The target is an OmpA family protein from Brevundimonas.

Target sequence: MSPDLMMAVVSAGLAQTAPLPPPPPPKPPLVHGYVYFESGSATPVRRYQIDPIEYLGPRVPTDSFVYVRGQTDTAGSEAFNQALAWKRAFAVADLLVLEGVDPRRIIVMSCGERLLNRSTADDTSDPLNRFVLFDWSSEPPRALASCPMKPYRR

Starting binder sequence: MSKKTFEILSRVEIGNLIVDNLKDIDPNLSKEELEKIGEENEEVVLELLIKKNPKNKEYIEERKDLLKKIFEEEFYEFIEMMREGEEEEKKKKR

Folding the sequences together gives this model.
């Protein structure tokens, strides 16, 4: 059980008093999936007990845009890492389509070796920075200054 | 396995084999040089696909024309992605 889900359960029980309006219910936890990769690989690691693609993909609302952001660590050249992050994002997007996500609603992004989850020196291998993050929103795509994005278009 | 499922899974695997085998390619080579490299590596990648999936050897061999098309698409897409990465590097230096 994720900390976000536990947090929602705990918060719901406290909101029942006072002449002030009750606080709004806790927002549901942000739902997102992390998929990790070995160094230099665009093949998603699939060895988790609950595979985020198989679990979350069928649960994506049909009216949402799905954002699939690829990321590398800083090992290797920036040009290669932009391409690797693209391949990672497209690989996860491909697998989400197999799980029923509408390909017309998927936006892929490549951040290359930028926007690290773990700050590291340049040319540093770190498995926690080798990932794809996917989530969804009813909001249409907006450009990020540091990460190219494009429609999935497959 | 459906045709669509095979195409998607093959694209994921071929895409990764291209990354593994061509990570040092110069994306700014001429069209003729890239075509030669692509043709040489197409057979290598298809052989590696069979080696990684030996239970599917006959199924893969029956669909080689499709897989060659997928390889060509993934190869030139990778070249384009690397070119885009070089452009992003130039923007960073600004």
């Amino acid at each position: 059980m994720s900390p976000d889900l536990m947090m929602a359960v705990v918060s719901a029980g406290l909101a029942q008093t006072a002449p002030l309006p009750p606080p709004p219910p806790p927002k549901p936890p942000l739902v997102h999936g992390y998929v990790y990769f070995e160094s230099g690989s665009a093949t998603p690691v699939r060895r988790y007990q609950i595979d985020p693609i198989e679990y979350l993909g069928p649960r994506v609302p049909t009216d949402s845009f799905v954002y699939v952001r690829g990321q590398t660590d800083t090992a290797g050249s920036e040009a290669f890492n932009q391409a690797l992050a693209w391949k990672r994002a497209f690989a996860v997007a491909d697998l989400l389509v197999l799980e029923g996500v509408d390909p017309r609603r998927i936006i892929v992004m490549s951040c290359g070796e930028r926007l690290l989850n773990r700050s590291t020196a340049d040319d540093t291998s770190d498995p926690l920075n080798r990932f794809v993050l996917f989530d969804w929103s009813s909001e249409p795509p907006r450009a990020l200054a540091s990460c190219p994005m494009k429609p999935y278009r497959r | 396995m459906s045709k669509k499922t095979f195409e998607i899974l093959s694209r994921v695997e071929i895409g990764n084999l291209i990354v593994d085998n061509l990570k040092d390619i110069d994306p700014n080579l001429s069209k003729e040089e890239l075509e030669k490299i692509g043709e040489e590596n197409e057979e290598v990648v298809l052989e590696l696909l069979i080696k990684k999936n030996p239970k599917n050897k006959e199924y893969i061999e029956e669909r080689k024309d499709l897989l060659k098309k997928i390889f060509e698409e993934e190869f030139y897409e990778f070249i384009e992605m690397m070119r885009e990465g070089e452009e992003e590097e130039k923007k960073k230096k600004r």

All structures here are computer models, and every effect on binding is predicted from them rather than measured.

The first candidate changes the binder's Glu74 to Ile and Glu88 to Val, and it ranks far lower than the starting design. Both positions lie in the binder's third helix. Glu74 originally forms salt bridges with the target's Lys87 and Arg154, and its backbone hydrogen bonds to Lys87, while Glu88 rests against target Pro148. The candidate cannot be placed reliably on the target. Losing the salt bridges is a plausible cause, but the two changes are not separated.

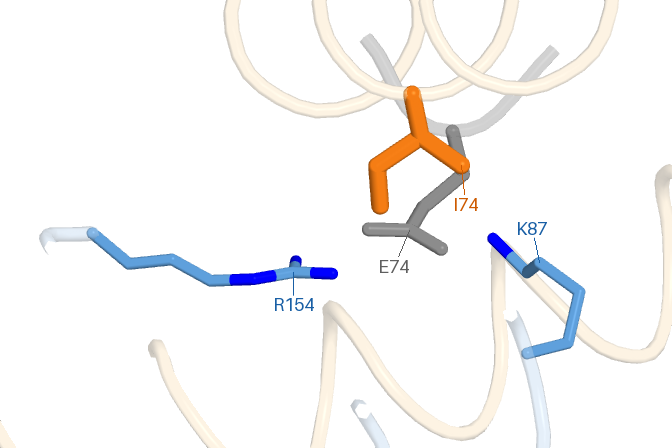
Glu74 to Ile is shown with target Lys87 and Arg154, with the old side chain gray, the new one orange and target residues blue. In every panel, a dashed line is a polar contact in that particular model; only those that persist from model to model count as bonds in the text.

Changing Val12 to Ile and Lys23 to Leu in the starting design is predicted to impair binding greatly. In the first helix, Ile12 touches the same target residues as valine: Ala91, Asp94 and Leu95. In the loop that follows, Leu23 still meets target Phe80. Elsewhere, however, binder Asn16 loses its hydrogen bond to the backbone of target Thr43, and binder Met82 leaves Phe80, suggesting that the new shapes disturb the wider fit.

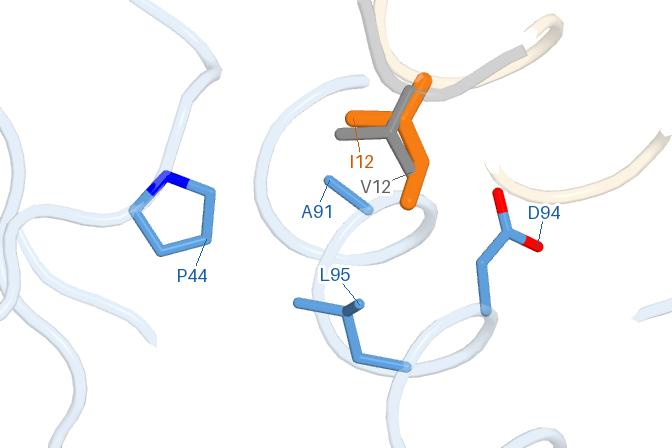
Val12 to Ile is shown beside target Pro44, Ala91, Asp94 and Leu95.

A candidate with Gly85 to Met and Lys92 to Trp, both in the third helix, is expected to be a much weaker binder. Methionine packs against the target's Glu78, Ala79 and Gln82, where glycine makes little contact. Tryptophan gives up lysine's salt bridge to Glu78 and finds no steady partner, and binder Glu84 loses its hydrogen bond to target Trp86. The added packing apparently cannot make up for these polar contacts.

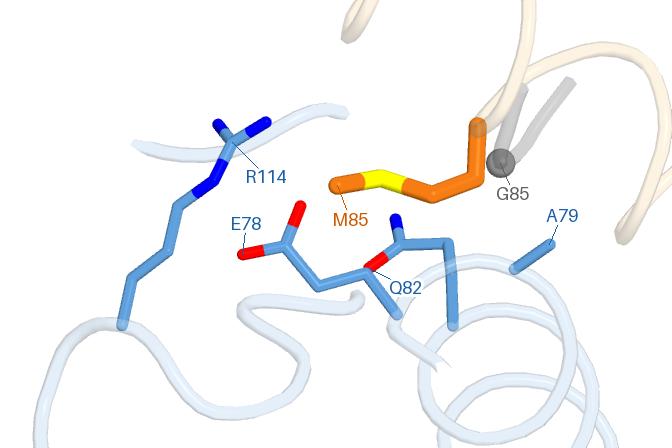
Gly85 to Met is shown with target Glu78, Ala79, Gln82 and Arg114.

Gly85 to Ala, made alone, leaves the ranking about the same. Alanine generally suits a helix better than glycine, and its methyl group settles against target Ala79 and Gln82. Yet binder Glu84 again loses its bond to target Trp86, and binder Lys92 parts from target Glu78. The gains and losses may cancel, and the change is not kept.

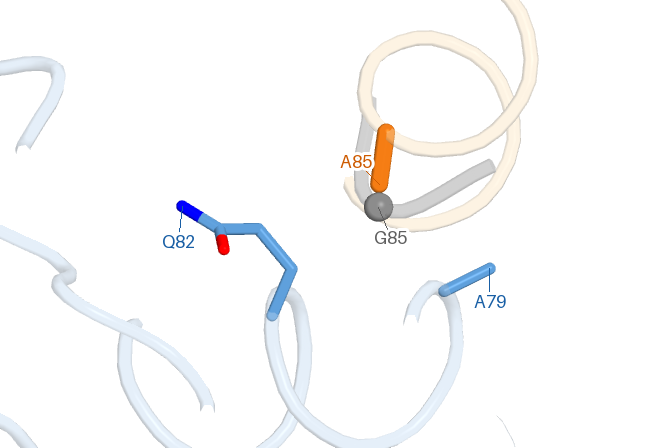
Gly85 to Ala appears beside target Ala79 and Gln82, with the old binder laid onto the new pose.

Together, Thr5 to Asn and Lys23 to Tyr are expected to reduce affinity sharply. In the starting design, Thr5 of the first helix lies against target Leu98, and Lys23 against target Phe80. Asparagine lacks threonine's methyl group, and tyrosine replaces a flexible chain with a rigid ring. Either could spoil the fit, but the model gives no dependable arrangement in which to check.

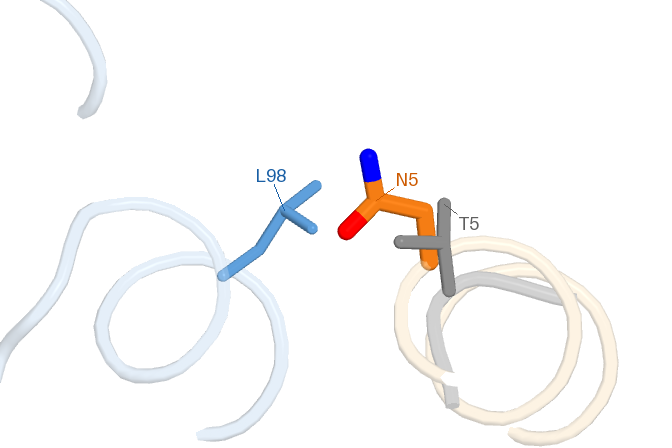
Thr5 to Asn is shown next to target Leu98.

With Lys23 to Trp as its only change, the next candidate ranks lower. Tryptophan contacts target Phe80 just as lysine does, so the contacts do not explain the decline. Pairing two aromatic rings can look attractive, but lysine already offers a nonpolar stem for packing, and its charged tip may suit this loop better.

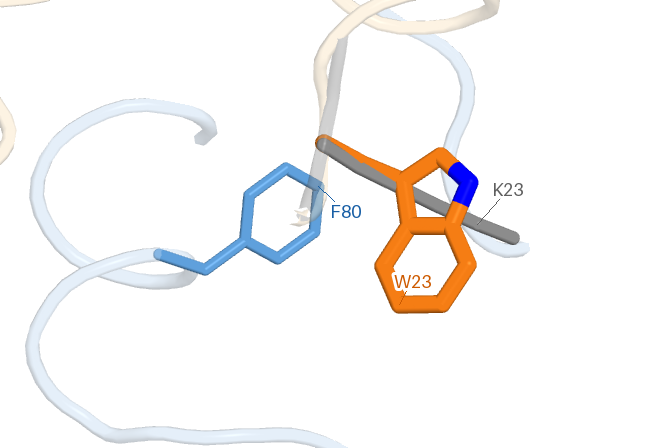
Lys23 to Trp is shown next to target Phe80.

Combining Lys23 to Ile with Glu74 to Ala is expected to hurt badly. No trustworthy pose emerges, so the new contacts are unknown. Alanine cannot form salt bridges with target Lys87 and Arg154, and isoleucine puts a short, branched side chain at the position facing target Phe80. Both positions have appeared in earlier declines, and either could contribute.

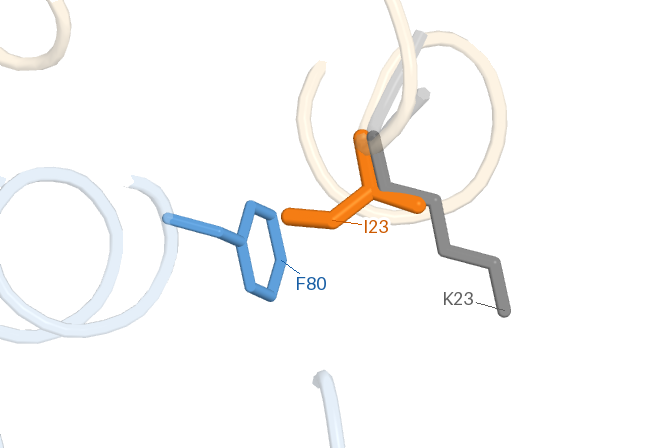
Lys23 to Ile appears beside target Phe80, with the candidate laid onto the earlier design's pose.

Glu74 to Leu with Glu89 to Pro ranks far lower. Replacing binder Glu89 removes a negative charge close to target Glu78, which might seem useful, but proline tends to break helices. Leucine, meanwhile, offers no charge to target Lys87 and Arg154. Either effect could explain why the binder's position on the target becomes uncertain.

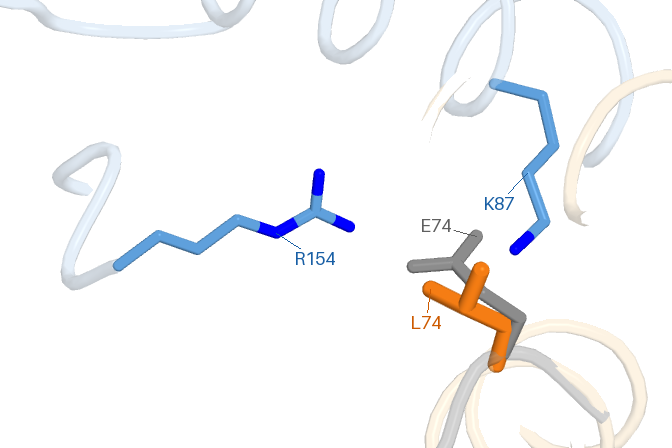
Glu74 to Leu appears with target Lys87 and Arg154, with the candidate laid onto the earlier design's pose.

On its own, Glu74 to Lys is predicted to impair binding severely. Again the complex has no reliable arrangement, and this time one change is responsible. A positive side chain replaces the acid that pairs with target Lys87 and Arg154, probably turning attraction into repulsion. The starting design remains the best design so far.

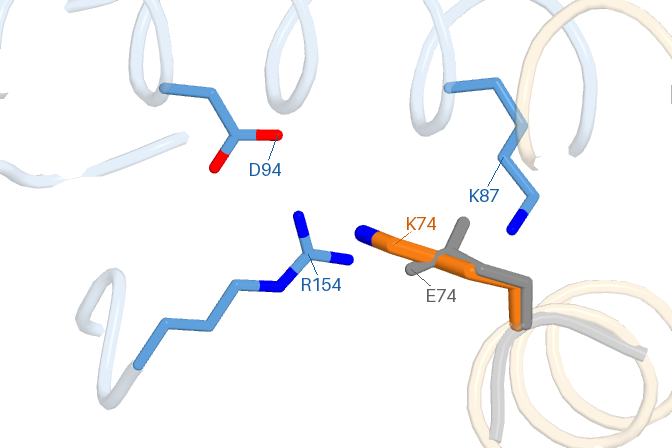
Glu74 to Lys appears with target Lys87, Asp94 and Arg154, with the candidate laid onto the earlier design's pose.

The next candidate changes Asp20 to His and Lys92 to Arg, and it is expected to be a stronger binder. In the first helix, Asp20 only grazes target Gly40, and histidine is similarly light on Gly40 and Ser41. Arg92 keeps the salt bridge to target Glu78 and now packs against target Arg114 instead of Glu78, although both arginines are positive. These modest differences do not reveal which change matters. Both are carried forward in the best design so far.

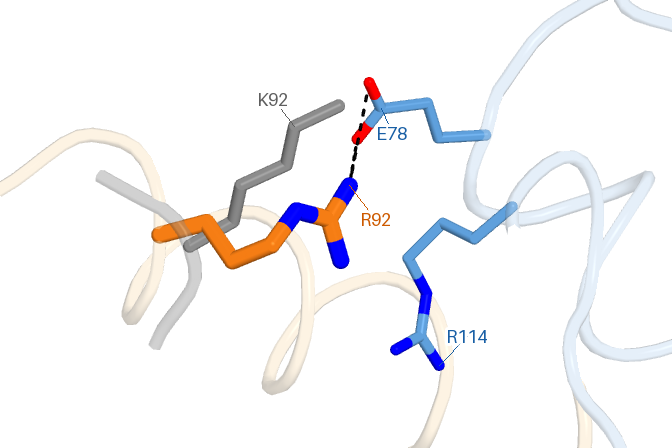
Lys92 to Arg is shown with target Glu78 and Arg114.

On this new background, Glu77 to Asp is expected to leave affinity about the same. From the third helix, glutamate forms salt bridges with target Lys87 and Arg154, whereas aspartate, one carbon shorter, hardly reaches them. These bridges therefore seem dispensable, perhaps because binder Glu74 serves the same partners. Glu77 stays.

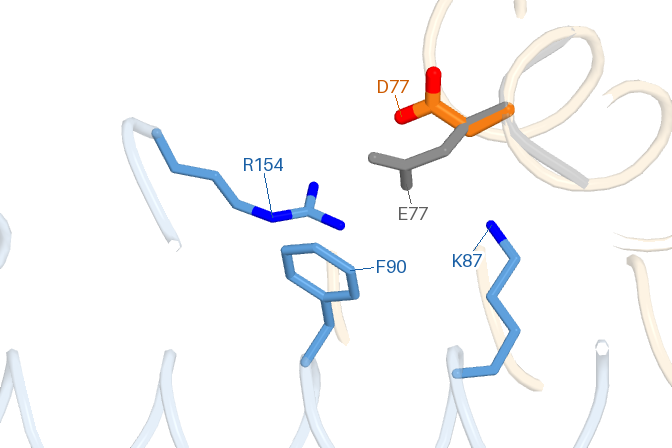
Glu77 to Asp is shown with target Lys87, Phe90 and Arg154.

Changing Met81 to Asp in the third helix is predicted to improve binding. Methionine lies across the target's Ala83, Trp86, Lys87 and Phe90, while aspartate keeps only Ala83 and Trp86. Other contacts rearrange: binder Val19 gains target Leu84, binder Glu84 hydrogen bonds to target Gln82, and binder Met82 trades target Ala83 for Ala79. Binder Glu77 loses its bridge to Lys87, and binder Asn16 its packing against target Thr43.

The smaller side chain may let the helices settle more favorably. Its charge may also suit the nearby target Lys87 and Lys150, although it forms no salt bridge with them. Asp81 joins His20 and Arg92 in the best design so far.

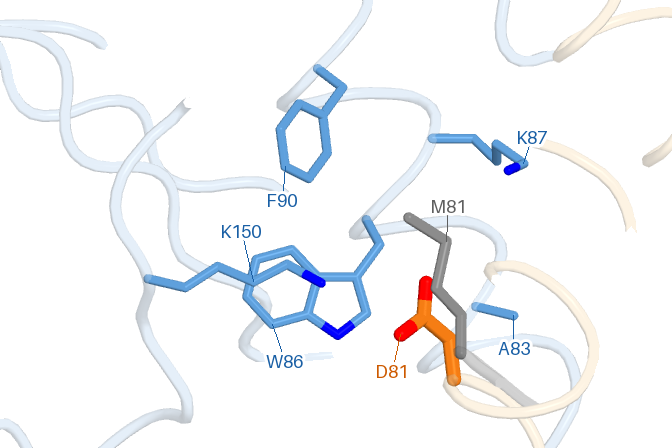
Met81 to Asp is shown among target Ala83, Trp86, Lys87, Phe90 and Lys150.

Asn16 to Gln together with Glu88 to Val is expected to reduce affinity. Asn16, in the first helix, hydrogen bonds to a target loop through Ser41, Thr43 and the backbone of Ala42 and Thr43. The longer glutamine keeps the Ser41 and backbone bonds but loses the one to the Thr43 side chain. Val88 packs against target Arg114, which glutamate only brushes. This pair alone does not show where the cost arises.

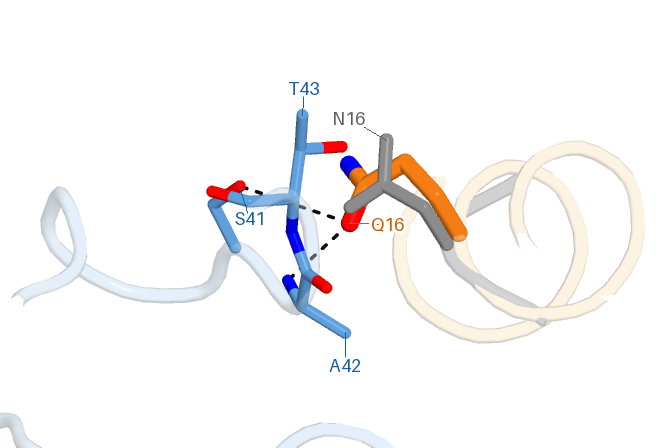
Asn16 to Gln is shown with target Ser41, Ala42 and Thr43.

Glu88 to Val by itself ranks about level with the best design so far. Valine again meets target Arg114, to no evident benefit, and is not adopted. The comparison points to Gln16 as the likely cause of the preceding decline, perhaps because its extra length fits the target loop poorly.

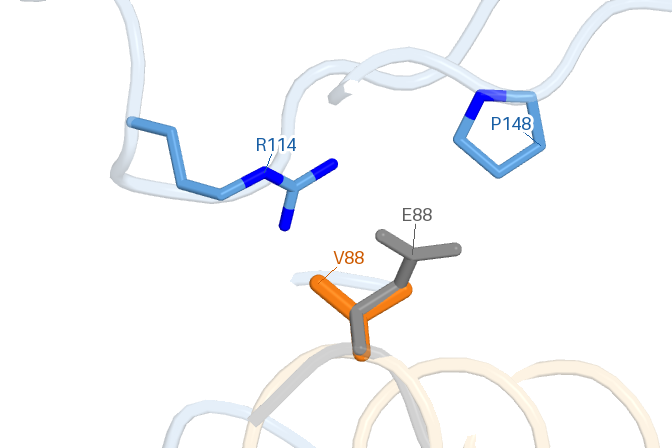
Glu88 to Val is shown with target Arg114 and Pro148.

A candidate carrying Val19 to Ser and Asp81 to Asn is expected to be a weaker binder. Val19, in the first helix, nestles against the target's Phe80, Leu84 and Lys87, which the small, polar serine scarcely contacts. Asn81 retains the packing against target Ala83 and Trp86 but has no charge. Binder Glu77 regains its bridge to Lys87, while binder Ile8 loses target Val97. The cost could come from lost nonpolar packing, lost charge or both.

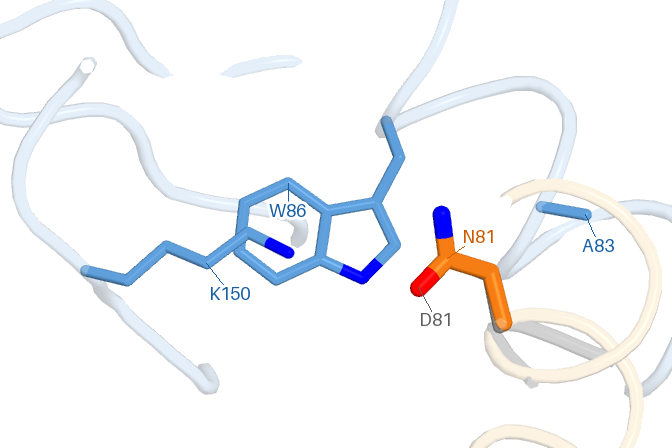
Asp81 to Asn is shown with target Ala83, Trp86 and Lys150.

Reverting Arg92 to Lys is predicted to make little difference to binding. Either side chain forms the salt bridge with target Glu78, so a positive charge seems sufficient. This hints that His20 supplies the earlier paired gain, though its faint contacts do not explain how, and the background now includes Asp81. Arg92 is retained.

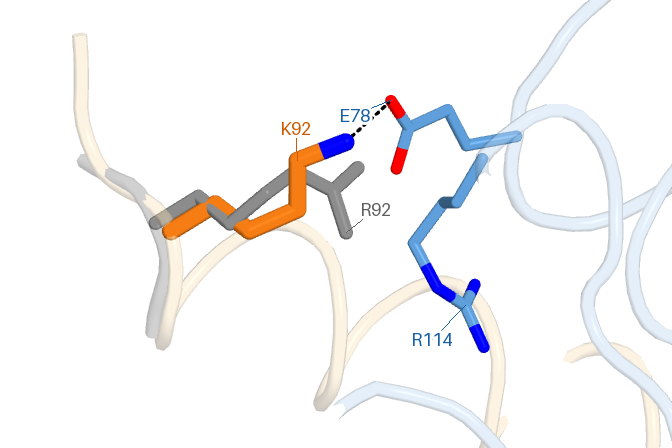
Arg92 to Lys is shown with target Glu78 and Arg114.

Changing Asn16 to Gly is expected neither to help nor to hurt appreciably. Glycine gives up the hydrogen bonds to the target loop and only skims Ala42 and Thr43, while binder Met82 regains target Ala83. Those bonds may bring little net benefit, since the same groups can bond to water. The site seems to tolerate a missing side chain better than a longer one. Asn16 stays.

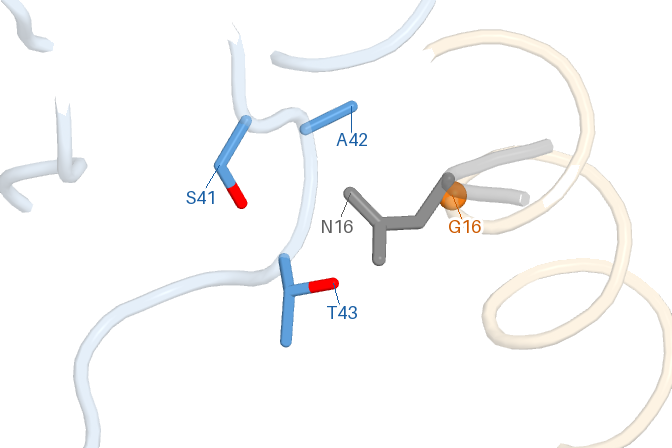
Asn16 to Gly is shown with target Ser41, Ala42 and Thr43.

Leu9 to Lys combined with Glu74 to Asp ranks far lower than the best design so far. Leu9, in the first helix, makes a nonpolar contact with target Leu98 that a charged lysine may serve poorly. Asp74 keeps its negative charge but may be too short to bridge target Lys87 and Arg154. The candidate has no convincing placement, and neither change can be singled out.

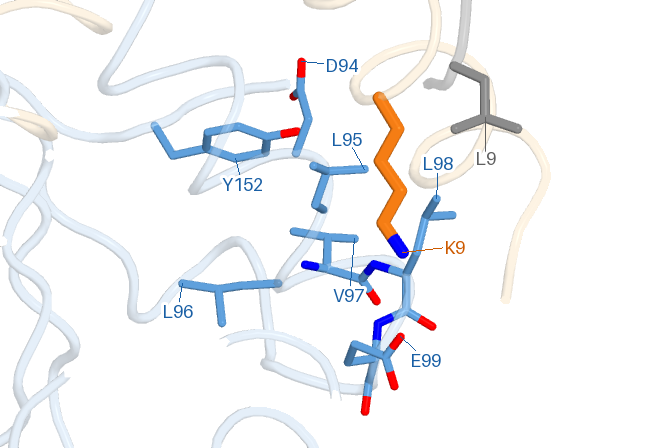
Leu9 to Lys appears with target Asp94, Leu95, Leu98 and Glu99 among its neighbors, with the candidate laid onto the earlier design's pose.

The best design overall carries Asp20 to His, Met81 to Asp and Lys92 to Arg. It ranks far higher than the starting design, and its interface is predicted with confidence.

Final binder sequence: MSKKTFEILSRVEIGNLIVHNLKDIDPNLSKEELEKIGEENEEVVLELLIKKNPKNKEYIEERKDLLKKIFEEEFYEFIEDMREGEEEEKKRKR

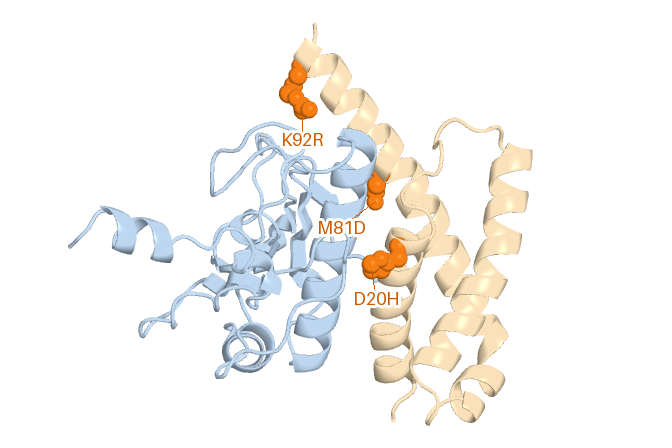
The final complex is shown with the target pale blue, the binder pale orange and the side chains that differ from the start as orange spheres.

The predictions favor a binder that combines nonpolar packing with well-placed charges. Binder Thr5, Ile8, Leu9 and Val12 cover the target helix from Ala91 to Leu98, while binder Val19, Phe78 and Met82 gather around target Phe80, although none of these is tested alone. Glutamate is favored at binder position 74, facing target Lys87 and Arg154. The clearest gain comes from a small acid at binder position 81, beside target Ala83 and Trp86. Histidine is probably useful at position 20, and either lysine or arginine at position 92 pairs with target Glu78.

The predictions argue against replacing binder Glu74: every candidate that does so ranks far lower, though only the charge reversal is isolated. They also favor keeping lysine at binder position 23 over tryptophan, and possibly over other hydrophobic residues, and they discourage lengthening Asn16. Extra packing from binder positions 85 and 88 brings no predicted gain, while the salt bridges of Glu77 and the hydrogen bonds of Asn16 can each be given up at little predicted cost.